Scientist: The target is a Cry1Ac toxin domain D-VI-related protein from Enterococcus hirae, possibly a single domain of it: MTVNAAQQVTVSDSTVRNAVEAVNNLFTDNTYTTLSPNTTTETIKEARTLILKAVGKCDIVHLSNLCKKAESLLLESTNSVDSAVLNAVEAVNNLFTDNT

The starting antibody Fv is: VH: QVQLVQSGAEVKKPGASVKVSCKASGYTDSIYLSHWVRQAPGQGLEWMGRILPDDGETKYAPRLQDRVTMTRDTSTSTVYMELSSLRSEDTAVYYCARLDVGPEDDALYWGQGTTVTVSS VL: DVVMTQSPLSLPVTLGQPASISCKSSQSVTDSNGNTLLNWFQQRPGQSPRRLIYEASNRDSGVPDRFSGSGSGTDFTLKISRVEAEDVGVYYCMQEGVDSDTFGQGTRLEIK

The predicted pose of the binder on its target:
Amino acid sequence: MTVNAAQQVTVSDSTVRNAVEAVNNLFTDNTYTTLSPNTTTETIKEARTLILKAVGKCDIVHLSNLCKKAESLLLESTNSVDSAVLNAVEAVNNLFTDNT
Amino acid sequence: QVQLVQSGAEVKKPGASVKVSCKASGYTDSIYLSHWVRQAPGQGLEWMGRILPDDGETKYAPRLQDRVTMTRDTSTSTVYMELSSLRSEDTAVYYCARLDVGPEDDALYWGQGTTVTVSS
Amino acid sequence: DVVMTQSPLSLPVTLGQPASISCKSSQSVTDSNGNTLLNWFQQRPGQSPRRLIYEASNRDSGVPDRFSGSGSGTDFTLKISRVEAEDVGVYYCMQEGVDSDTFGQGTRLEIK
Repeated sequence: MTVNAAQQVTVSDSTVRNAVEAVNNLFTDNTYTTLSPNTTTETIKEARTLILKAVGKCDIVHLSNLCKKAESLLLESTNSVDSAVLNAVEAVNNLFTDNT
Repeated sequence: QVQLVQSGAEVKKPGASVKVSCKASGYTDSIYLSHWVRQAPGQGLEWMGRILPDDGETKYAPRLQDRVTMTRDTSTSTVYMELSSLRSEDTAVYYCARLDVGPEDDALYWGQGTTVTVSS
Repeated sequence: DVVMTQSPLSLPVTLGQPASISCKSSQSVTDSNGNTLLNWFQQRPGQSPRRLIYEASNRDSGVPDRFSGSGSGTDFTLKISRVEAEDVGVYYCMQEGVDSDTFGQGTRLEIK
């Protein structure tokens, strides 16, 4: 497992640079734990397209795994909002609230 | 799950062209890269090229570059490989293979193969 | 063009014993950053190929851990720690390159 996707890539290859930049831009920093505010399903798709253009030029596995992590984080963010709405409605109807 | 279904077997004469299709069925939100690989009778695998259906970008094996064309139809999830100026040495099973990168998993799928026979 | 040379071309193995397949490339397939763009494929009789190993040593999804890949530069090895009946088939190494992907000529594994 690489520590940083940028360390897997020579900066001079524009195809590879574009893929790494697109993946890194999905997150706020190189810990890859928090999504950038601009991250959407579309920006993740764009990153995946750039990764596929880099096949044969760099190790795409770590970049692809980061895209899957971003997708998972985005889904968790969406579900948390939906769950908060549903929990608020349920709390009006009963005493149980589950906010995680 | 993605299943790749290729067009049926073809018999061609030298000098003709053949166009093989590879249609994906099943749901996916994946972005993918399609490869074509062939295998002459009793021989090993030979990479022919690949296409990125998103924008139609292709890369071809240098030996085949002048004779191979890969295209796609995104509305039907189908990729095509056309080989022109056929020779007897082009007799082979032609496989499509699809590298998916997406929310589910990265996966490499293969079609069932299409037999192309070139004979006089 | 990168030429991939496998050895042996035919590999009879006793069930339950280890097997080892060598793949040598005419040029390095490890880039300057240490990324190794070398794959291993299995083709069982009458079937389409299946990827086993990508990036020299990573098992693809669903591939048993008795399969392992190693190597760098020009020398690569696929090992099967204990051969099972279902492992019969032809094994190919393949390099991914800027200009072309190329396969080795294949190694036929049989149970003797």

Colleague: All structures and binding outcomes here are computed predictions, not laboratory measurements.

Scientist: Numbering sequentially along each chain, heavy V101 in CDR-H3 rests against target R48 and L52. Does heavy V101->E leave the predicted affinity intact?

Colleague: No, predicted affinity drops, and the candidate cannot be placed reliably on the target. Glutamate could in principle pair with target R48, but putting a charge against the nonpolar target L52 probably costs more than that would repay.

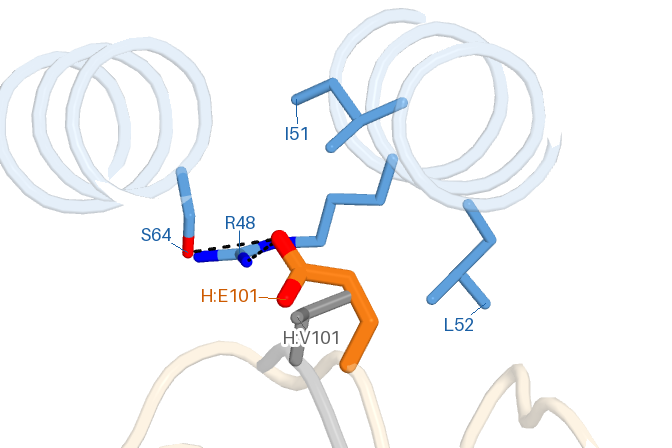
Heavy V101->E, with the old side chain in gray, the new one in orange, and target R48, I51, L52 and S64 in blue. The close-ups each come from a single predicted structure, whose polar contacts are dashed; the text follows the consensus of the predictions, so the two can differ.

Scientist: Heavy D105, in the same loop, forms a salt bridge with target K68. Which direction does the predicted affinity move with heavy D105->L?

Colleague: Downward. Again there is no trustworthy pose from which to read contacts. Leucine cannot pair with a lysine's charge, so losing the salt bridge is a plausible cause.

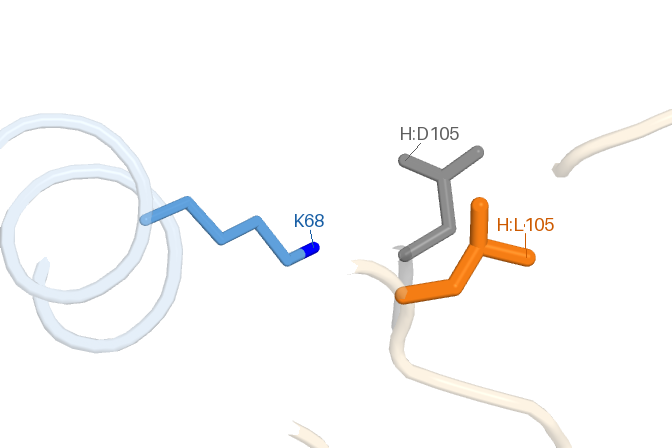
Heavy D105->L beside target K68.

Scientist: Light N33 in CDR-L1 touches target Q8. Tell me plainly whether light N33->D is predicted to help or harm binding.

Colleague: Neither, really. The aspartate makes no consistent contact with the target, which suggests the original contact is worth little. The starting design remains the parent sequence.

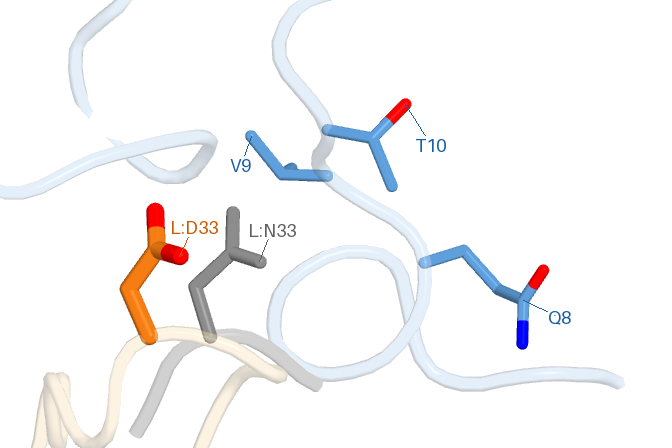
Light N33->D with target Q8, V9 and T10.

Scientist: Light Y54, a framework residue, lies against target V61. Would the light Y54->W candidate outcompete the parent sequence for the target?

Colleague: No, it is predicted to lose. Its pose is too uncertain to show why, though the larger indole ring may not fit the space that tyrosine occupies.

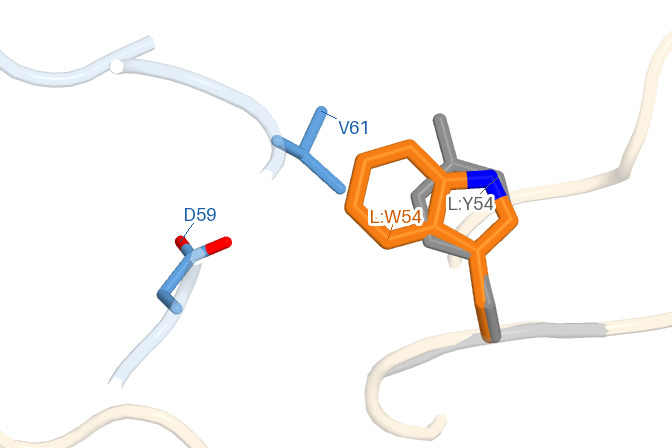
Light Y54->W laid onto the parent sequence's pose, with target D59 and V61.

Scientist: Heavy I31 in CDR-H1 meets a target helix at K45, R48 and L52. Is predicted binding diminished with heavy I31->V?

Colleague: No; it is greatly enhanced in the prediction, and this candidate becomes the parent sequence. Valine keeps those contacts and adds target T49. Heavy L33 and L99 now reach target L52, and heavy D54 hydrogen-bonds to target T49. Trimming a carbon while staying branched and nonpolar seems to let the surrounding loops settle closer to the helix.

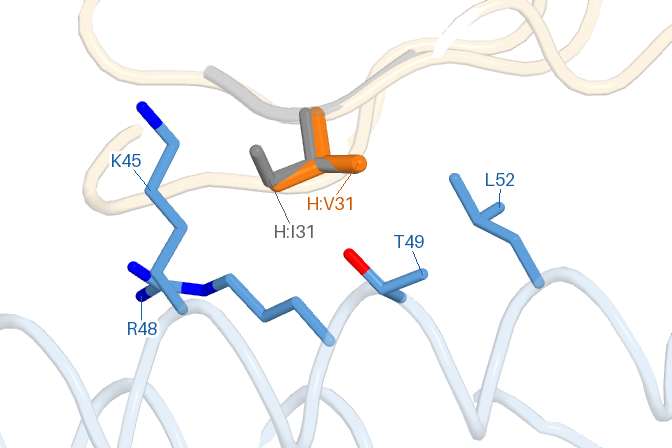
Heavy I31->V with target K45, R48, T49 and L52.

Scientist: Light V98 in CDR-L3 leans on target K57. Does light V98->P leave the predicted affinity intact?

Colleague: No, predicted affinity actually increases, so the mutation is carried forward. Proline touches the same lysine, while heavy R50 gains hydrogen bonds to the backbone of target K53 and V55, and heavy E57 gains a salt bridge with target K53. Proline restricts the backbone and may hold its loop in a shape that helps the heavy chain sit well.

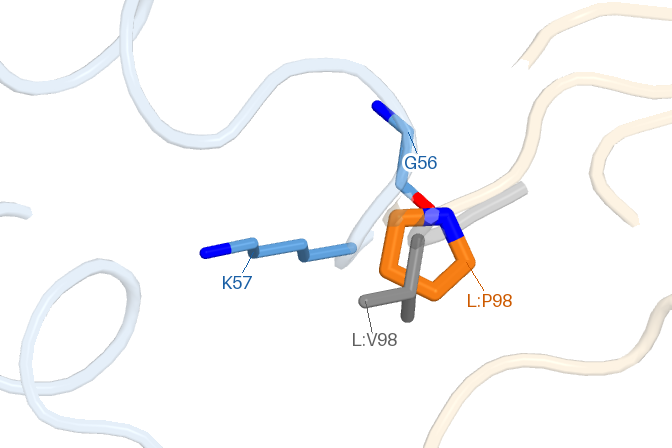
Light V98->P with target G56 and K57.

Scientist: Heavy P103 in CDR-H3 sits against target E71. Which way does the computed affinity move with heavy P103->L?

Colleague: Downward. Leucine only grazes target R48, K68 and E71. The hydrogen bonds from heavy R50 to the target K53 backbone and from heavy D54 to target T49 disappear. Proline's rigidity probably supports the loop in a way leucine cannot.

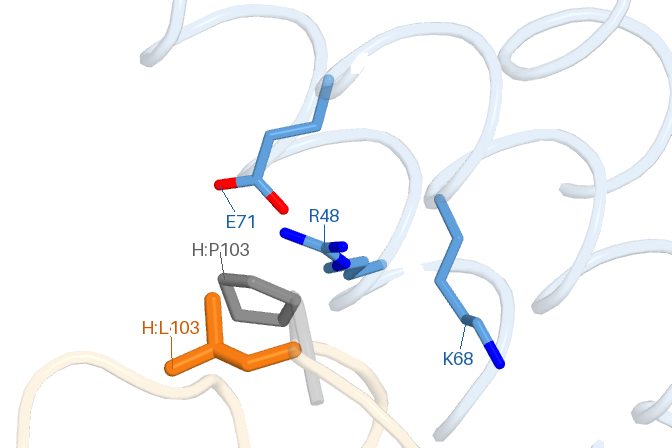
Heavy P103->L with target R48, K68 and E71.

Scientist: Light L37 in CDR-L1 covers G56 and C58 in a target loop. In plain terms, is light L37->A expected to help or harm binding?

Colleague: To harm it. Alanine has no lasting target contact, and light E55 comes away from target D59. A methyl group is probably too short to fill the space against this loop.

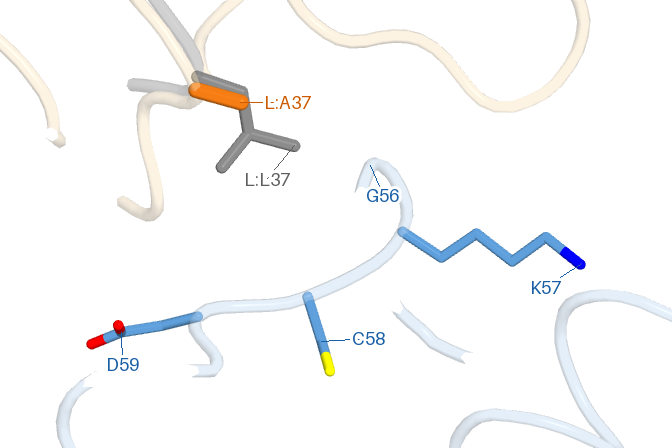
Light L37->A with target G56, K57, C58 and D59.

Scientist: Heavy G102 in CDR-H3 hydrogen-bonds to target R48 through its backbone. Would heavy G102->D outcompete the parent sequence?

Colleague: No, it is predicted to lose by a wide margin. Despite its opposite charge, aspartate merely brushes target R48 and K68. Heavy P103 picks up target R48, but heavy R50 and E57 lose their bonds to target K53, and heavy D54 its hydrogen bond to target T49. The loop likely needs glycine's small size or backbone freedom here.

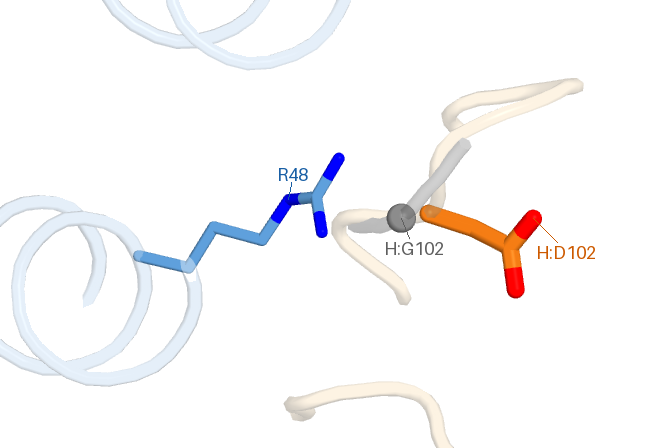
Heavy G102->D beside target R48.

Scientist: Heavy E57 in CDR-H2 has that salt bridge with target K53. Is predicted binding diminished in the heavy E57->D candidate?

Colleague: No, it is essentially undiminished, and the parent sequence stays. The shorter acid has no steady partner, and heavy R50 loses its bonds to the backbone of target K53 and V55. These links appear dispensable, perhaps because heavy D55 also pairs with target K53.

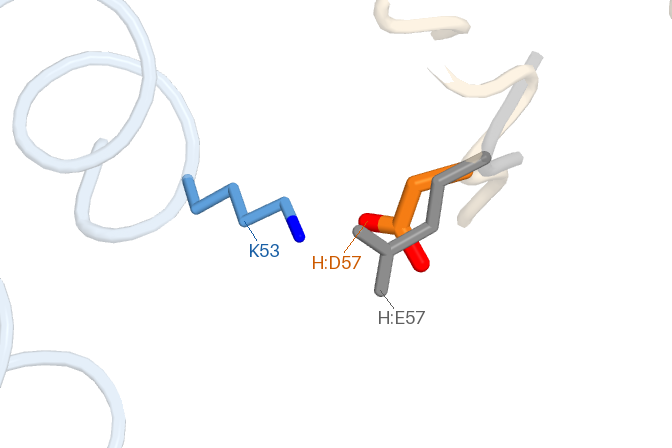
Heavy E57->D beside target K53.

Scientist: Heavy E104 in CDR-H3 scarcely reaches target K68. Does heavy E104->W leave the modelled affinity intact?

Colleague: Yes, modelled affinity is intact, but with no clear gain the mutation is set aside. Tryptophan lies against target E71 and L75, while hydrogen bonds vanish between heavy R50 and target K53, heavy D54 and target T49, and heavy G102 and target R48. The added packing may simply offset those losses.

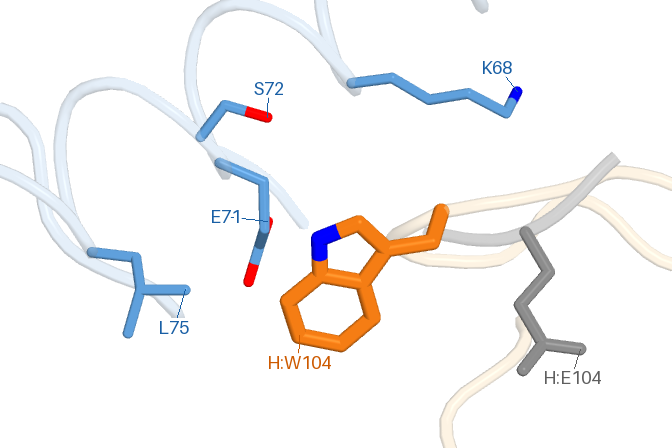
Heavy E104->W with target K68, E71, S72 and L75.

Scientist: Heavy V101 still rests on target R48 and L52. Which direction does the predicted affinity take with heavy V101->L?

Colleague: Upward, and this candidate becomes the parent sequence. Leucine keeps both contacts and extends to target I51, although heavy R50 loses its bond to the target K53 backbone. Together with the glutamate result, this suggests a hydrophobic site that rewards extra reach when the side chain is nonpolar.

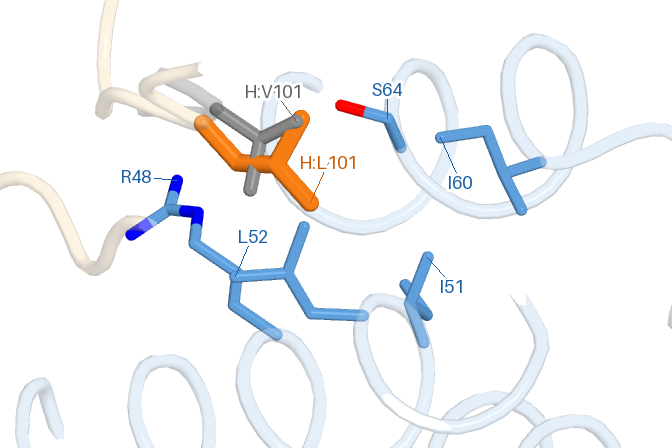
Heavy V101->L with target R48, I51, L52, I60 and S64.

Scientist: Light L37 now touches target G56. Tell me plainly whether light L37->F helps or harms predicted binding.

Colleague: Neither, really, so leucine stays. The ring spans target G56, K57 and C58, but heavy R50 loses its bond to the target V55 backbone and light E55 leaves target D59. Given the alanine result, the position seems to need nonpolar bulk, with leucine already supplying enough.

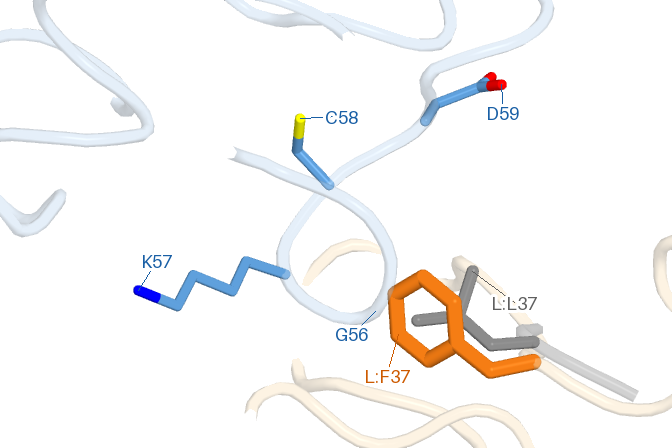
Light L37->F with target G56, K57, C58 and D59.

Scientist: Heavy L52 in CDR-H2 nestles against target L52 and K53. Would the heavy L52->K candidate win the target from the parent sequence?

Colleague: No, it is expected to lose badly. Lysine touches the same residues, and heavy D54 slips off target T49, so the contacts alone hardly explain so large a drop. Presumably a positive charge is costly between a hydrophobic leucine and another lysine.

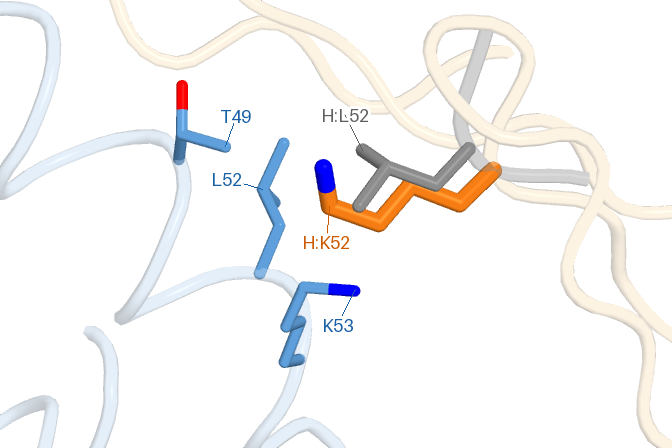
Heavy L52->K with target T49, L52 and K53.

Scientist: Light D31 in CDR-L1 makes only glancing contact with target K57 and C58. Is computed binding diminished with light D31->N?

Colleague: No, it is computed to be about the same, and the parent sequence is retained. Asparagine hydrogen-bonds to the target K57 backbone, and heavy L101 gains contact with target S64. The new bond may do little more than replace one to water.

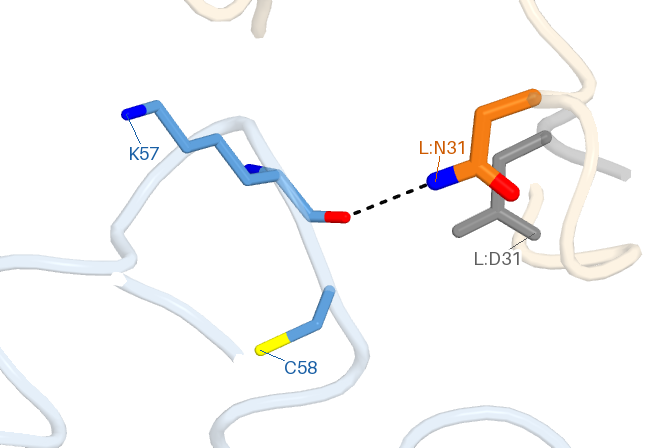
Light D31->N with target K57 and C58.

Scientist: Heavy D106 in CDR-H3 hydrogen-bonds to target S64 and forms a salt bridge with target K68. Does heavy D106->Y leave the predicted affinity intact?

Colleague: No, predicted affinity drops. Tyrosine rests on target I60 and V61 instead, while heavy P103 loses target E71 and light E55 loses target D59. Aromatic packing apparently cannot replace the aspartate's polar bonds.

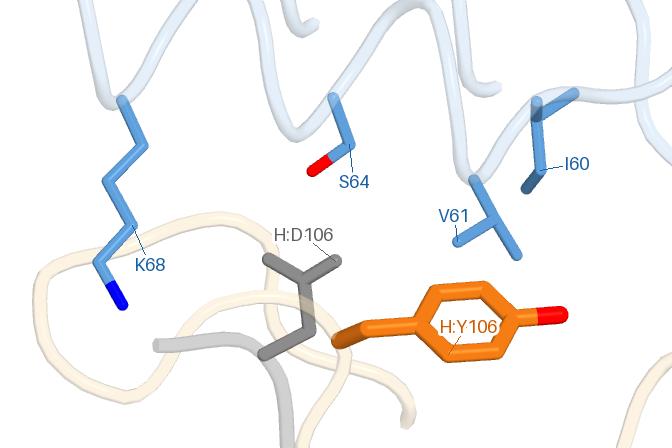
Heavy D106->Y with target I60, V61, S64 and K68.

Scientist: Which candidate ranks best overall?

Colleague: The one carrying heavy I31->V/heavy V101->L/light V98->P, which is predicted to bind far better than the starting design and has a confidently modelled interface. Its sequence is: VH: QVQLVQSGAEVKKPGASVKVSCKASGYTDSVYLSHWVRQAPGQGLEWMGRILPDDGETKYAPRLQDRVTMTRDTSTSTVYMELSSLRSEDTAVYYCARLDLGPEDDALYWGQGTTVTVSS VL: DVVMTQSPLSLPVTLGQPASISCKSSQSVTDSNGNTLLNWFQQRPGQSPRRLIYEASNRDSGVPDRFSGSGSGTDFTLKISRVEAEDVGVYYCMQEGPDSDTFGQGTRLEIK

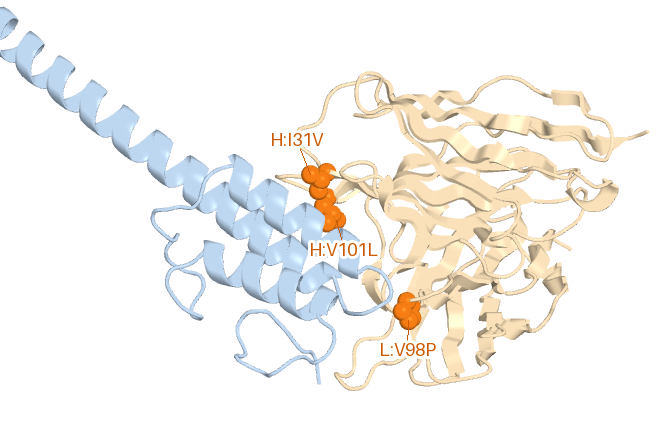
The whole final complex, with the target in pale blue, the binder in pale orange, and the side chains from heavy I31->V/heavy V101->L/light V98->P as orange spheres.

Scientist: What does this target want from a binder?

Colleague: The predictions favor a closely fitted hydrophobic cluster around target L52, built from heavy V31, L33, L52, L99 and L101. Size matters in both directions: heavy 31 prefers valine to isoleucine, while heavy 101 prefers leucine to valine.

Around that cluster, they favor acids near the target's lysines. Heavy D106 holds target S64 and K68, and heavy D105 seems worth keeping, although its salt bridge is not evident in the final model. Heavy D55 and E57 meet target K53, with heavy 57 tolerating a shorter acid. On the light chain, they favor leucine or phenylalanine at 37 against target G56, and tyrosine at 54 against target V61. Heavy G102, heavy P103 and light P98 probably supply the loop shapes that position these contacts.

They argue against putting charge into the cluster, as with lysine at heavy 52 or glutamate at heavy 101, and against replacing heavy G102 or P103, shrinking light 37, enlarging light 54, or trading heavy D105 or D106 for bulky uncharged residues. Extra contacts alone do not ensure better predicted binding; the predictions favor side chains that match the local size and chemistry while leaving their neighbors well seated.